The surface that the nanobody covered on its target, a bacterial fimbrial protein, was made of loops. One stretch mixed acidic and small hydrophobic side chains with exposed backbone groups, and a neighboring loop offered further hydrogen-bonding partners.

Target sequence: SLEAVNFSIGIKECPEGINKVSYLLTPNTEIVDGARSVVALDAASSAKGVGLQLLDESANPVALNKTIVFDGYDKAGGDFNIPLKAAYHQTAAVIEPGTANSSVTVVMSYE

Starting nanobody (VHH): EVQLVESGGGLVQAGGSLRLSCVASGITISNDYMAWYRQPPGNERDWVATINPTKTYYADSVKGRFTVSRDNAKNTLYLQMNSLEPEDTATYYCWDQDSQIWGQGTLVTVSS

In silico complex, binder last:
């Protein structure tokens, strides 16, 4: 993969009494290398031979289509960020340059 | 309990063909994102092929030679391997995205 770009899922004003915060990453494009969490670019993209890889803060693949418990949650509530990374990942021997866009839906669960 | 069990590996001469099977139990694999991986001796596990509900994807090294498919009635994922080369020698693993489960693997040895 190329150098990863940091991003986060922000949670504001989480109320007291929530015991667990979890998230689910659902790709809006098809999965290419699922064990490495690599998804295809969207249909409008012109680049070829590259996909988008989703990583946690330690640069490990974040499982797609699986609910993940956020370990950094404090039961007292408040504001939180779930740190993640994204990187372009080569999927073919030859990369054709172009636009390279994809998207992932985040589903949050509060218990 | 979810299990994936691969079979169909063996010894084959270069240029030959094999069909691998991955039988799933504890889940129904229709419309699942599933994939084949392989681990050559002494190397890391490499991605080979993925089947999505509408599309298939292949590593460059296997395009045109390997075909991934599934039979929903038998709850089985297949990998048809043609024109085998010695560099295809590896343990082949089945992977299911939703359960995050690997099979135990089936060994393919391609002799020259």
């Amino acid at each position: 993969s190329l150098e990863a770009v940091n991003f986060s899922i922000g949670i504001k004003e989480c109320p007291e009494g929530i015991n667990k915060v979890s998230y689910l990453l659902t790709p809006n494009t098809e999965i290419v290398d699922g064990a490495r969490s690599v998804v295809a670019l969207d249909a409008a993209s012109s680049a070829k031979g590259v996909g988008l890889q989703l990583l946690d803060e330690s640069a490990n693949p974040v499982a797609l289509n699986k609910t993940i418990v956020f370990d950094g949650y404090d039961k007292a509530g408040g504001d939180f960020n779930i740190p993640l990374k994204a990187a372009y990942h080569q999927t073919a021997a030859v990369i054709e340059p172009g636009t390279a866009n994809s998207s992932v839906t985040v589903v949050m669960s509060y218990e | 309990e979810v299990q994936l069990v691969e079979s169909g590996g063996g010894l084959v001469q270069a240029g030959g063909s094999l069909r691998l099977s991955c039988v799933a139990s504890g889940i129904t694999i229709s419309n699942d994102y599933m994939a084949w991986y392989r681990q050559p001796p002494g190397n890391e596990r490499d991605w080979v092929a993925t089947i999505n509900p509408t599309k298939t994807y292949y590593a460059d090294s296997v395009k045109g030679r390997f075909t991934v498919s599934r039979d929903n009635a038998k709850n089985t994922l297949y990998l048809q391997m043609n024109s085998l080369e010695p560099e295809d020698t590896a343990t082949y693993y089945c992977w299911d995205q939703d359960s995050q489960i690997w099979g135990q693997g089936t060994l393919v040895t391609v002799s020259s």

Numbering runs sequentially along each chain, without an antibody scheme. The main target loops spanned E30 to R36 and A63 to K66. All structures were computed, and every effect reported here came from a model's assessment of the interface rather than from measurement.

## Mutant 1: all three CDRs

The first mutant combined Y to R at position 33, N to T at 52, Q to S at 97 and D to G at 98. All but D98 had touched target I31, with N52 also reaching E30 and Q97 reaching G34 and L64; D98 only grazed target N65. Predicted binding was greatly reduced, and no reliable pose emerged. Disturbing several neighbors of I31 at once may have been responsible.

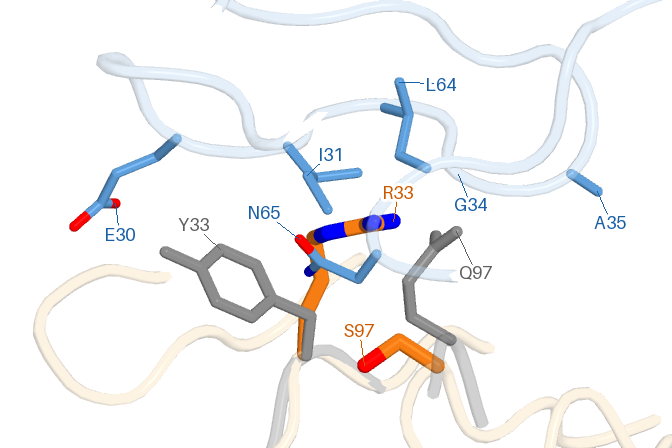
Y to R at 33 and Q to S at 97, overlaid on the earlier pose near target I31, G34 and L64, with old side chains gray, new ones orange and target residues blue. Only one of the repeated predictions is pictured each time, with dashes for its possible hydrogen bonds; the description keeps to bonds found in a majority of the models.

## Mutant 2: an amide in CDR3

The substitution was Q to N at position 97, where glutamine packed against target I31 and G34 and hydrogen-bonded to the L64 backbone. Predicted binding was essentially unchanged, and the starting design stayed. The shorter amide kept the bond but lost the packing, perhaps offset by a new backbone bond from binder D98 to target K66.

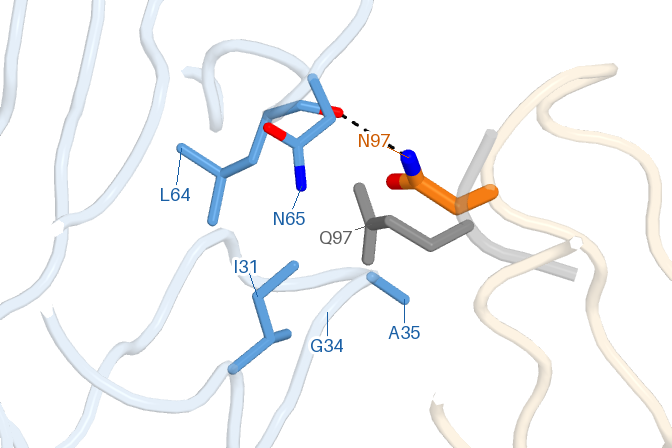
Q to N at 97, with target I31, G34 and L64.

## Mutant 3: position 52

In CDR2, N to A at position 52 removed an amide that lay against target E30 and bonded to the I31 backbone. This was expected to enhance affinity, and the mutant became the best design so far. Alanine still touched E30, while binder Y33 took up bonding to the I31 backbone and the T54 backbone bonded to E30. The smaller residue may have let its neighbors settle closer.

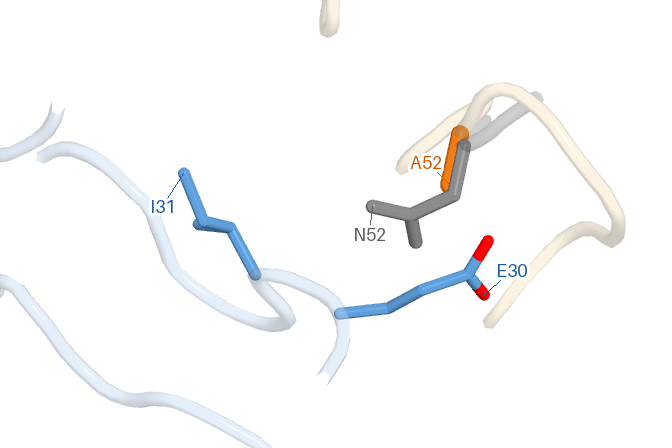
N to A at 52, beside target E30 and I31.

## Mutant 4: CDR2 with position 97

This mutant carried T to V at position 50, A to H at 52, T to R at 54 and Q to S at 97. T50 had bonded to the target's V32 backbone, A52 and T54 had met E30, and Q97 had contacted I31 and L64. The set was computed to be highly unfavorable, with no dependable pose. Valine lacks threonine's hydroxyl and the larger residues could have crowded E30, but these effects were inseparable.

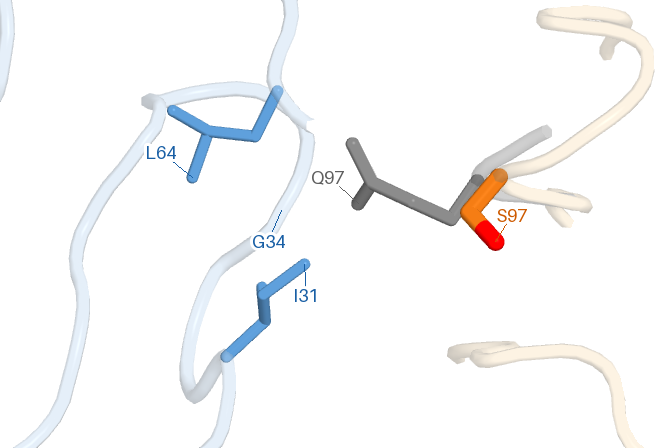
Q to S at 97, overlaid on the earlier pose near target I31, G34 and L64.

## Mutant 5: two tyrosines

Y to K at position 33 accompanied Y to I at 57. Y33 had packed against target E30 and I31, and Y57 against E30 and V32, each adding a hydrogen bond. The pair severely underperformed in silico and could not be placed with confidence. Flexible, charged lysine was plausibly a poor replacement for a ring against hydrophobic I31.

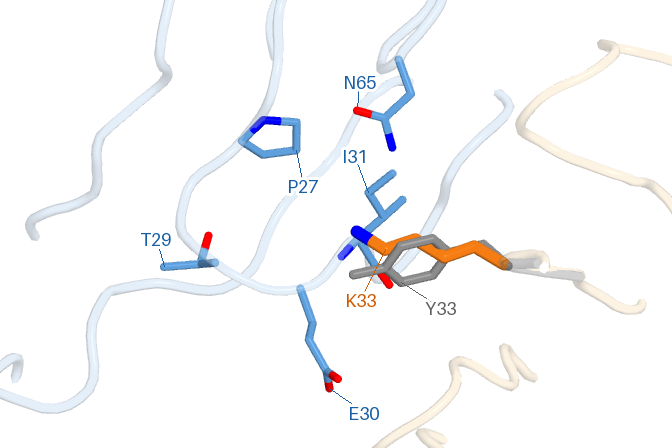
Y to K at 33, overlaid on the earlier pose near target E30, I31 and N65.

## Mutant 6: positions 53 and 57

Next came P to G at position 53, which barely reached target E30, and Y to F at 57, which bonded to E30 and packed against it and V32. Predicted binding fell sharply. F57 retained only packing against E30, G53 made no stable contact, and binder Y33 and T54 lost their hold on E30. Exchanging rigid proline for glycine may have loosened CDR2, although neither substitution was tested alone.

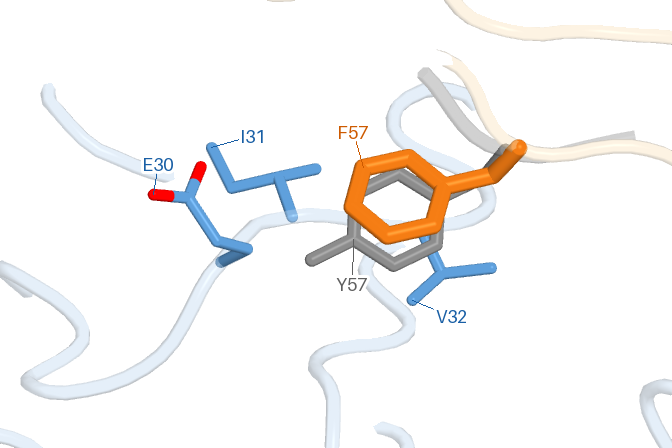
Y to F at 57, with target E30, I31 and V32.

## Mutant 7: position 50

T to N at position 50 replaced the hydroxyl that bonded to the target's V32 backbone. The substitution was expected to reduce affinity. Asparagine bonded to the backbones of both I31 and V32, but binder Y33 lost its bond to I31 and T54 its bonds to E30. The larger side chain apparently gained a contact at its neighbors' expense.

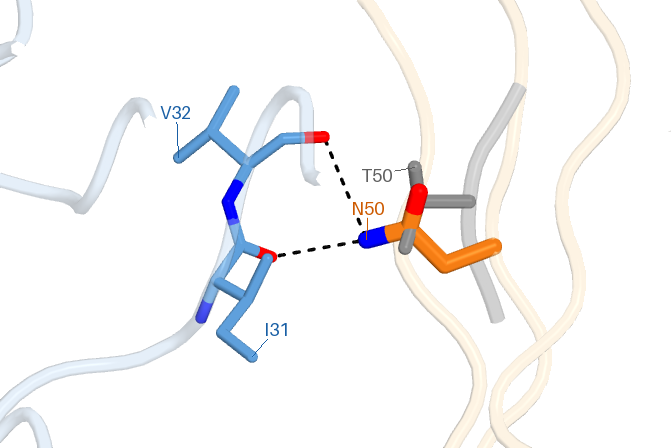
N in place of T at 50, beside target I31 and V32.

## Mutant 8: positions 57 and 97

Y to L at position 57 was paired with Q to N at 97. The tyrosine had engaged target E30 and V32, and the glutamine I31 and the L64 backbone. This mutant outperformed the best design so far in silico and replaced it. L57 packed against E30 and V32 without a hydrogen bond, and N97 kept the L64 bond. Binder K55 gained contact with E30 and D98 a backbone bond to K66, while Y33 and T54 lost some contacts. Since N97 had earlier been neutral, leucine's compact hydrophobic fit may have helped, though it was never isolated.

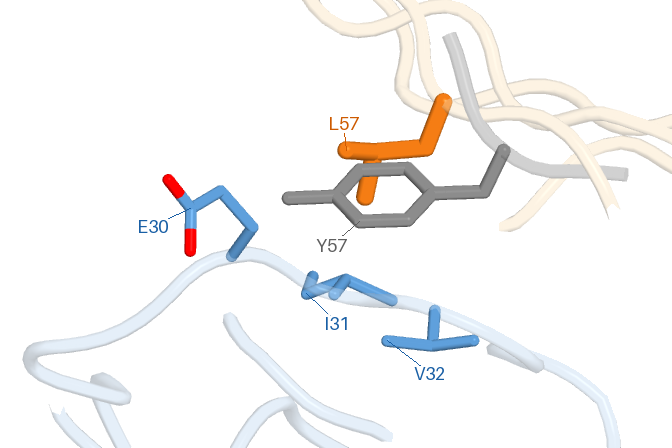
Y to L at 57, with target E30, I31 and V32.

## Mutant 9: aromatic residues in CDR2

The substitutions were T to F at position 50, K to Y at 55, L to Y at 57 and N to Q at 97. The old residues had contacted, respectively, the target's V32 backbone, E30, both E30 and V32, and the L64 backbone. Together they were computed to be unfavorable. F50 and Y55 reached I31, and Y57 and Q97 kept their predecessors' partners, but positions 50 and 47 both lost their bonds to the V32 backbone. Binder D46 formed a salt bridge with target R36 while approaching the like charge of D33. The added bulk probably shifted the fit.

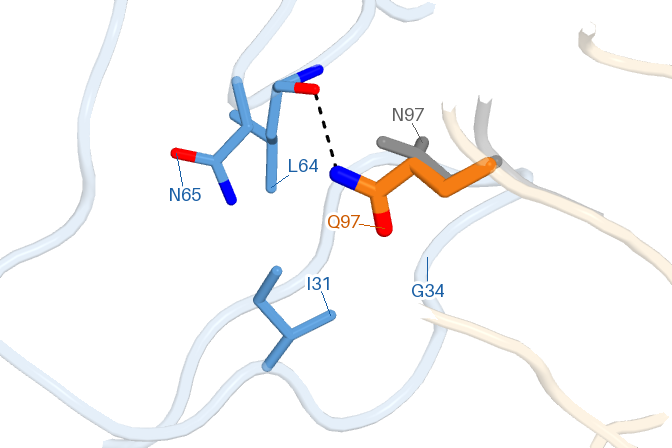
N to Q at 97, near target I31, L64 and N65.

## Mutant 10: two rings

Y to H at position 33 and W to F at 95 altered rings resting on target I31 and on G34 and A35, respectively. Predicted binding was reduced. H33 still touched I31, but F95 reached only A35, and binder D98 lost its bond to target K66. Tryptophan's breadth may matter over glycine and alanine, which offer little side chain to grip.

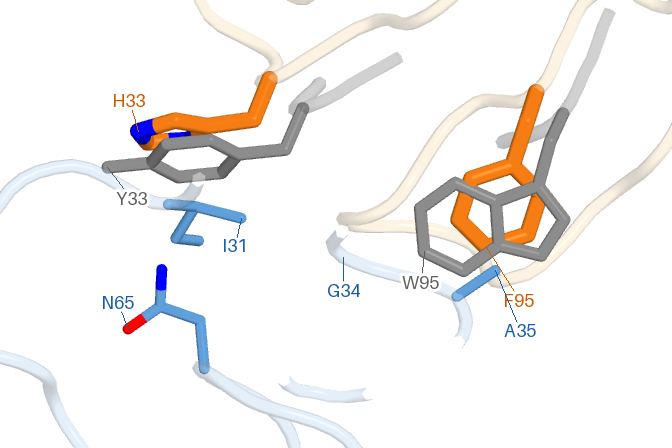
W to F at 95 and Y to H at 33, with target I31, G34 and A35.

## Mutant 11: positions 57 and 98

L to N at position 57 came with D to G at 98. Leucine had packed against target E30 and V32, and the aspartate's backbone had bonded to K66. The mutant underperformed in silico. G98 preserved that bond, whereas N57 only brushed the target, suggesting that lost hydrophobic packing was the cost.

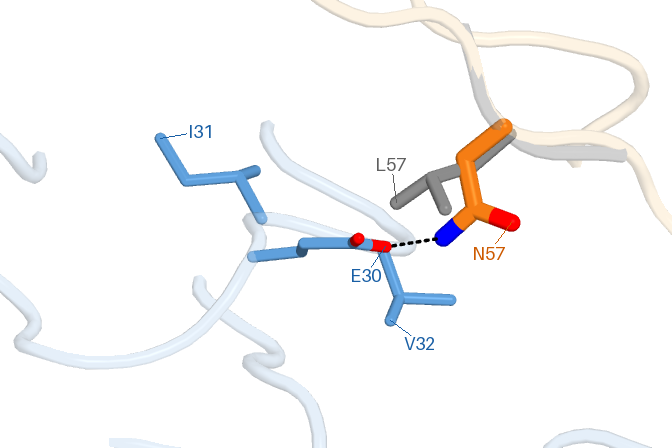
L to N at 57, near target E30, I31 and V32.

## Mutant 12: CDR1 and CDR2

This mutant introduced S to L at position 30, D to G at 32, A to N at 52 and Y to V at 58, none of which then held a stable target contact. Predicted binding was improved, and all four were carried forward. The restored N52 packed against target E30 and bonded to the I31 backbone; binder Y33 gained contact with target N65, and D60 with A92. The other three new residues made no lasting contact. Because removing N52 had earlier been favorable, its value may depend on context, and the contacts did not fully explain the gain.

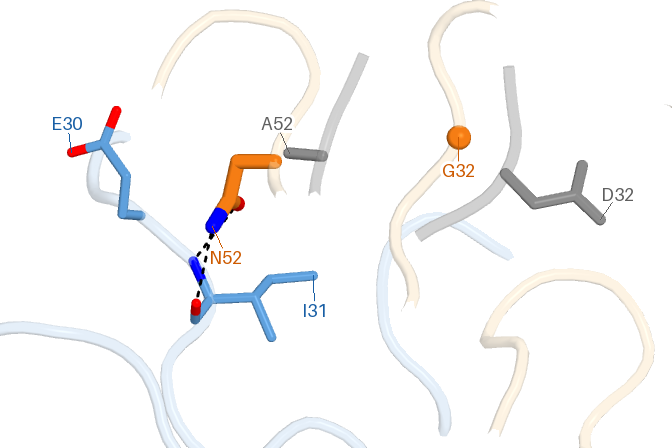
A to N at 52 and D to G at 32, with target E30 and I31.

## Mutant 13: two arginines

Y to R at position 33 and K to R at 55 replaced residues packed against target I31 and N65, and against E30, respectively. The pair was expected to reduce affinity greatly and yielded no trustworthy pose. Since position 55 kept its charge, losing the ring at 33 was the likelier cause.

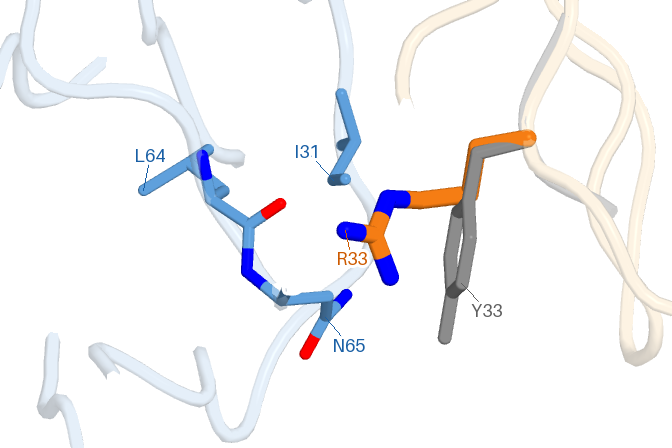
Y to R at 33, overlaid on the earlier pose near target I31, L64 and N65.

## Mutant 14: position 29

I to F at position 29 changed a CDR1 residue with no persistent target contact. Predicted binding stayed about the same, and the substitution was not kept. Phenylalanine likewise stayed clear of the target.

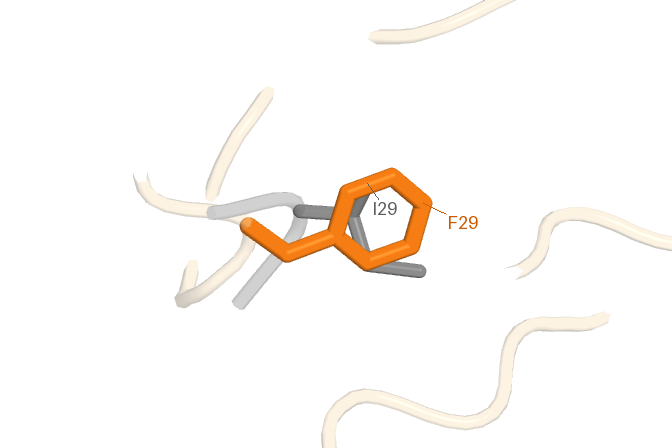
I to F at 29, with no target residue close enough to draw.

## Mutant 15: charges and hydrophobes

Y to E at position 33, L to F at 57, N to D at 97 and D to L at 98 came together. Y33 had touched target I31 and N65, L57 had touched E30, and N97 and D98 had bonded to L64 and K66, respectively. The result was computed to be strongly unfavorable, and the pose was uncertain. Glutamate placed charge beside a hydrophobic residue, and aspartate cannot donate a side-chain hydrogen bond as asparagine can; either may have contributed.

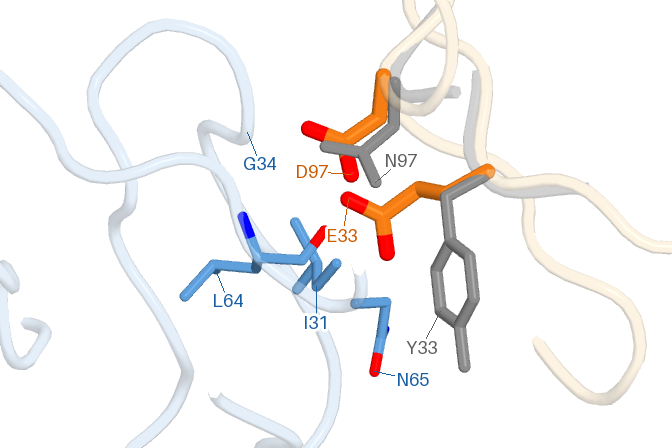
N to D at 97 and Y to E at 33, overlaid on the earlier pose near target I31, L64 and N65.

## Mutant 16: positions 54 and 99

T to K at position 54 and S to G at 99 involved residues that by then lacked stable target contacts. The mutant performed comparably in silico and was set aside. Neither new residue engaged the target, and binder L57 lost its packing against target E30 without evident cost.

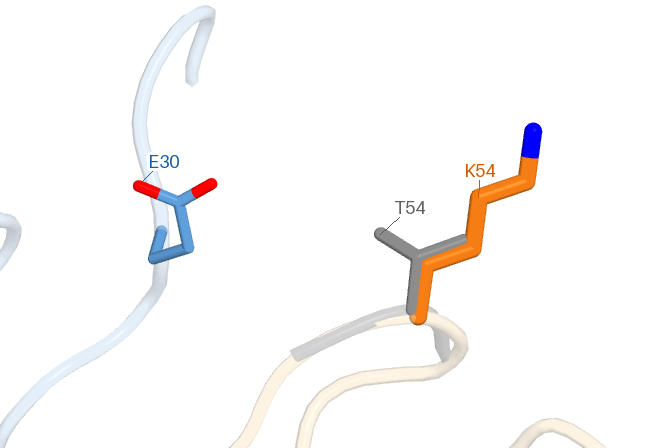
T to K at 54, near target E30.

## Mutant 17: position 54 alone

T to K at position 54, where threonine had no firm target contact, was then made singly. Predicted binding was practically unchanged, so threonine stayed. Lysine formed no lasting salt bridge with target E30; a nearby opposite charge was evidently not enough.

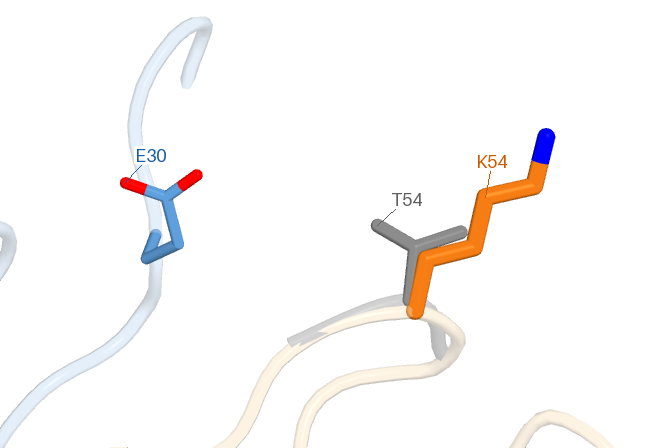
The single substitution T to K at 54, with target E30.

## Mutant 18: position 31

N to D at position 31 added charge at a CDR1 site that did not engage the target. The effect was computed to be about neutral, and asparagine was retained. Aspartate also made no stable contact, consistent with a position outside the interface.

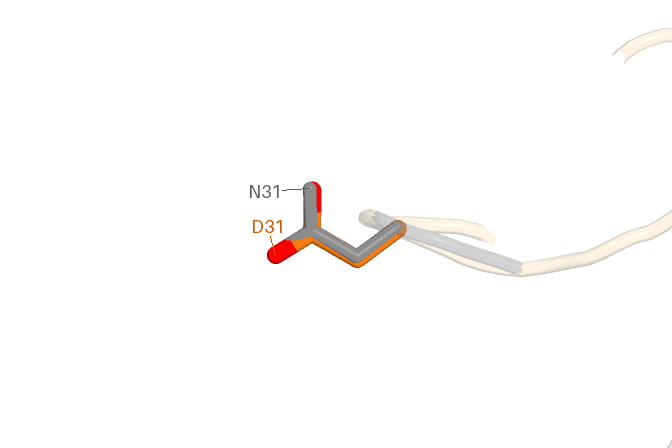
N to D at 31, with no target residue within drawing range.

## Mutant 19: CDR2 with position 33

This mutant joined Y to S at position 33, T to Y at 50, N to Q at 52 and L to E at 57. Y33 had contacted target I31 and N65, T50 the V32 backbone, N52 both E30 and I31, and L57 just E30. Predicted binding was much reduced. S33 lost contact, Y50 traded the backbone bond for packing against I31, and Q52 only skimmed the target. E57 sat against the like charge of E30, and binder K55, D60 and Q100 lost their packing. Repulsion and lost hydrogen bonds probably acted together.

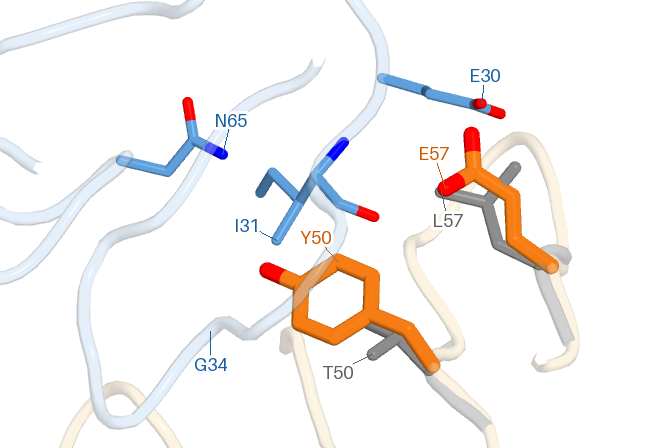
L to E at 57 and T to Y at 50, with the old binder overlaid on the new pose near target E30 and I31.

## What the predictions favor

Mutant 12 was the best design overall, with a confidently modelled interface and far better predicted binding than the start. It differed from the start by L30, G32, L57, V58 and N97.

Final nanobody: EVQLVESGGGLVQAGGSLRLSCVASGITILNGYMAWYRQPPGNERDWVATINPTKTLVADSVKGRFTVSRDNAKNTLYLQMNSLEPEDTATYYCWDNDSQIWGQGTLVTVSS

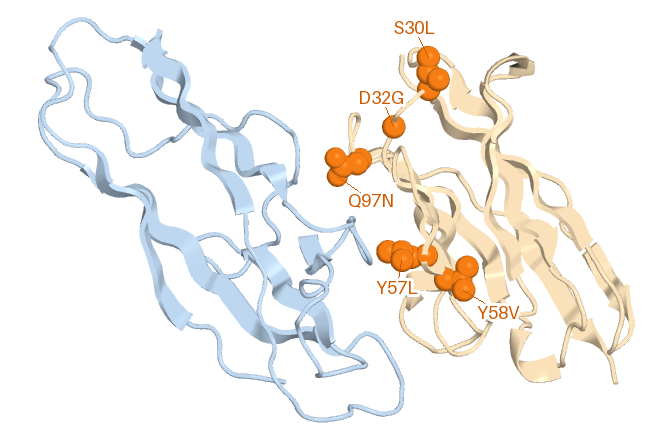
The whole final complex, with the target pale blue, the binder pale orange and side chains differing from the start as orange spheres.

Much of the modelled interface rested on framework residues that were never varied. Binder Y37 bonded to target D33 and the G34 and A35 backbone, W47 engaged V32 and D33, the R45 backbone bonded to R36, and W102 covered A35.

Around that core, the predictions favor binder Y33 against target I31, a small hydrogen-bonding threonine at 50 for the V32 backbone, and a broad tryptophan at 95 over G34 and A35. They also favor leucine at 57 beside target E30 and a neutral amide at 97 for the L64 backbone. Position 52 accommodated alanine or asparagine, depending on its surroundings.

The predictions argue against charged or small residues at binder position 33, larger ones at 50, and asparagine or an acid at 57, though most of this evidence came from combined substitutions. Overall, they favor a binder that satisfies the target's exposed loop backbone and covers its small hydrophobic patches without crowding them.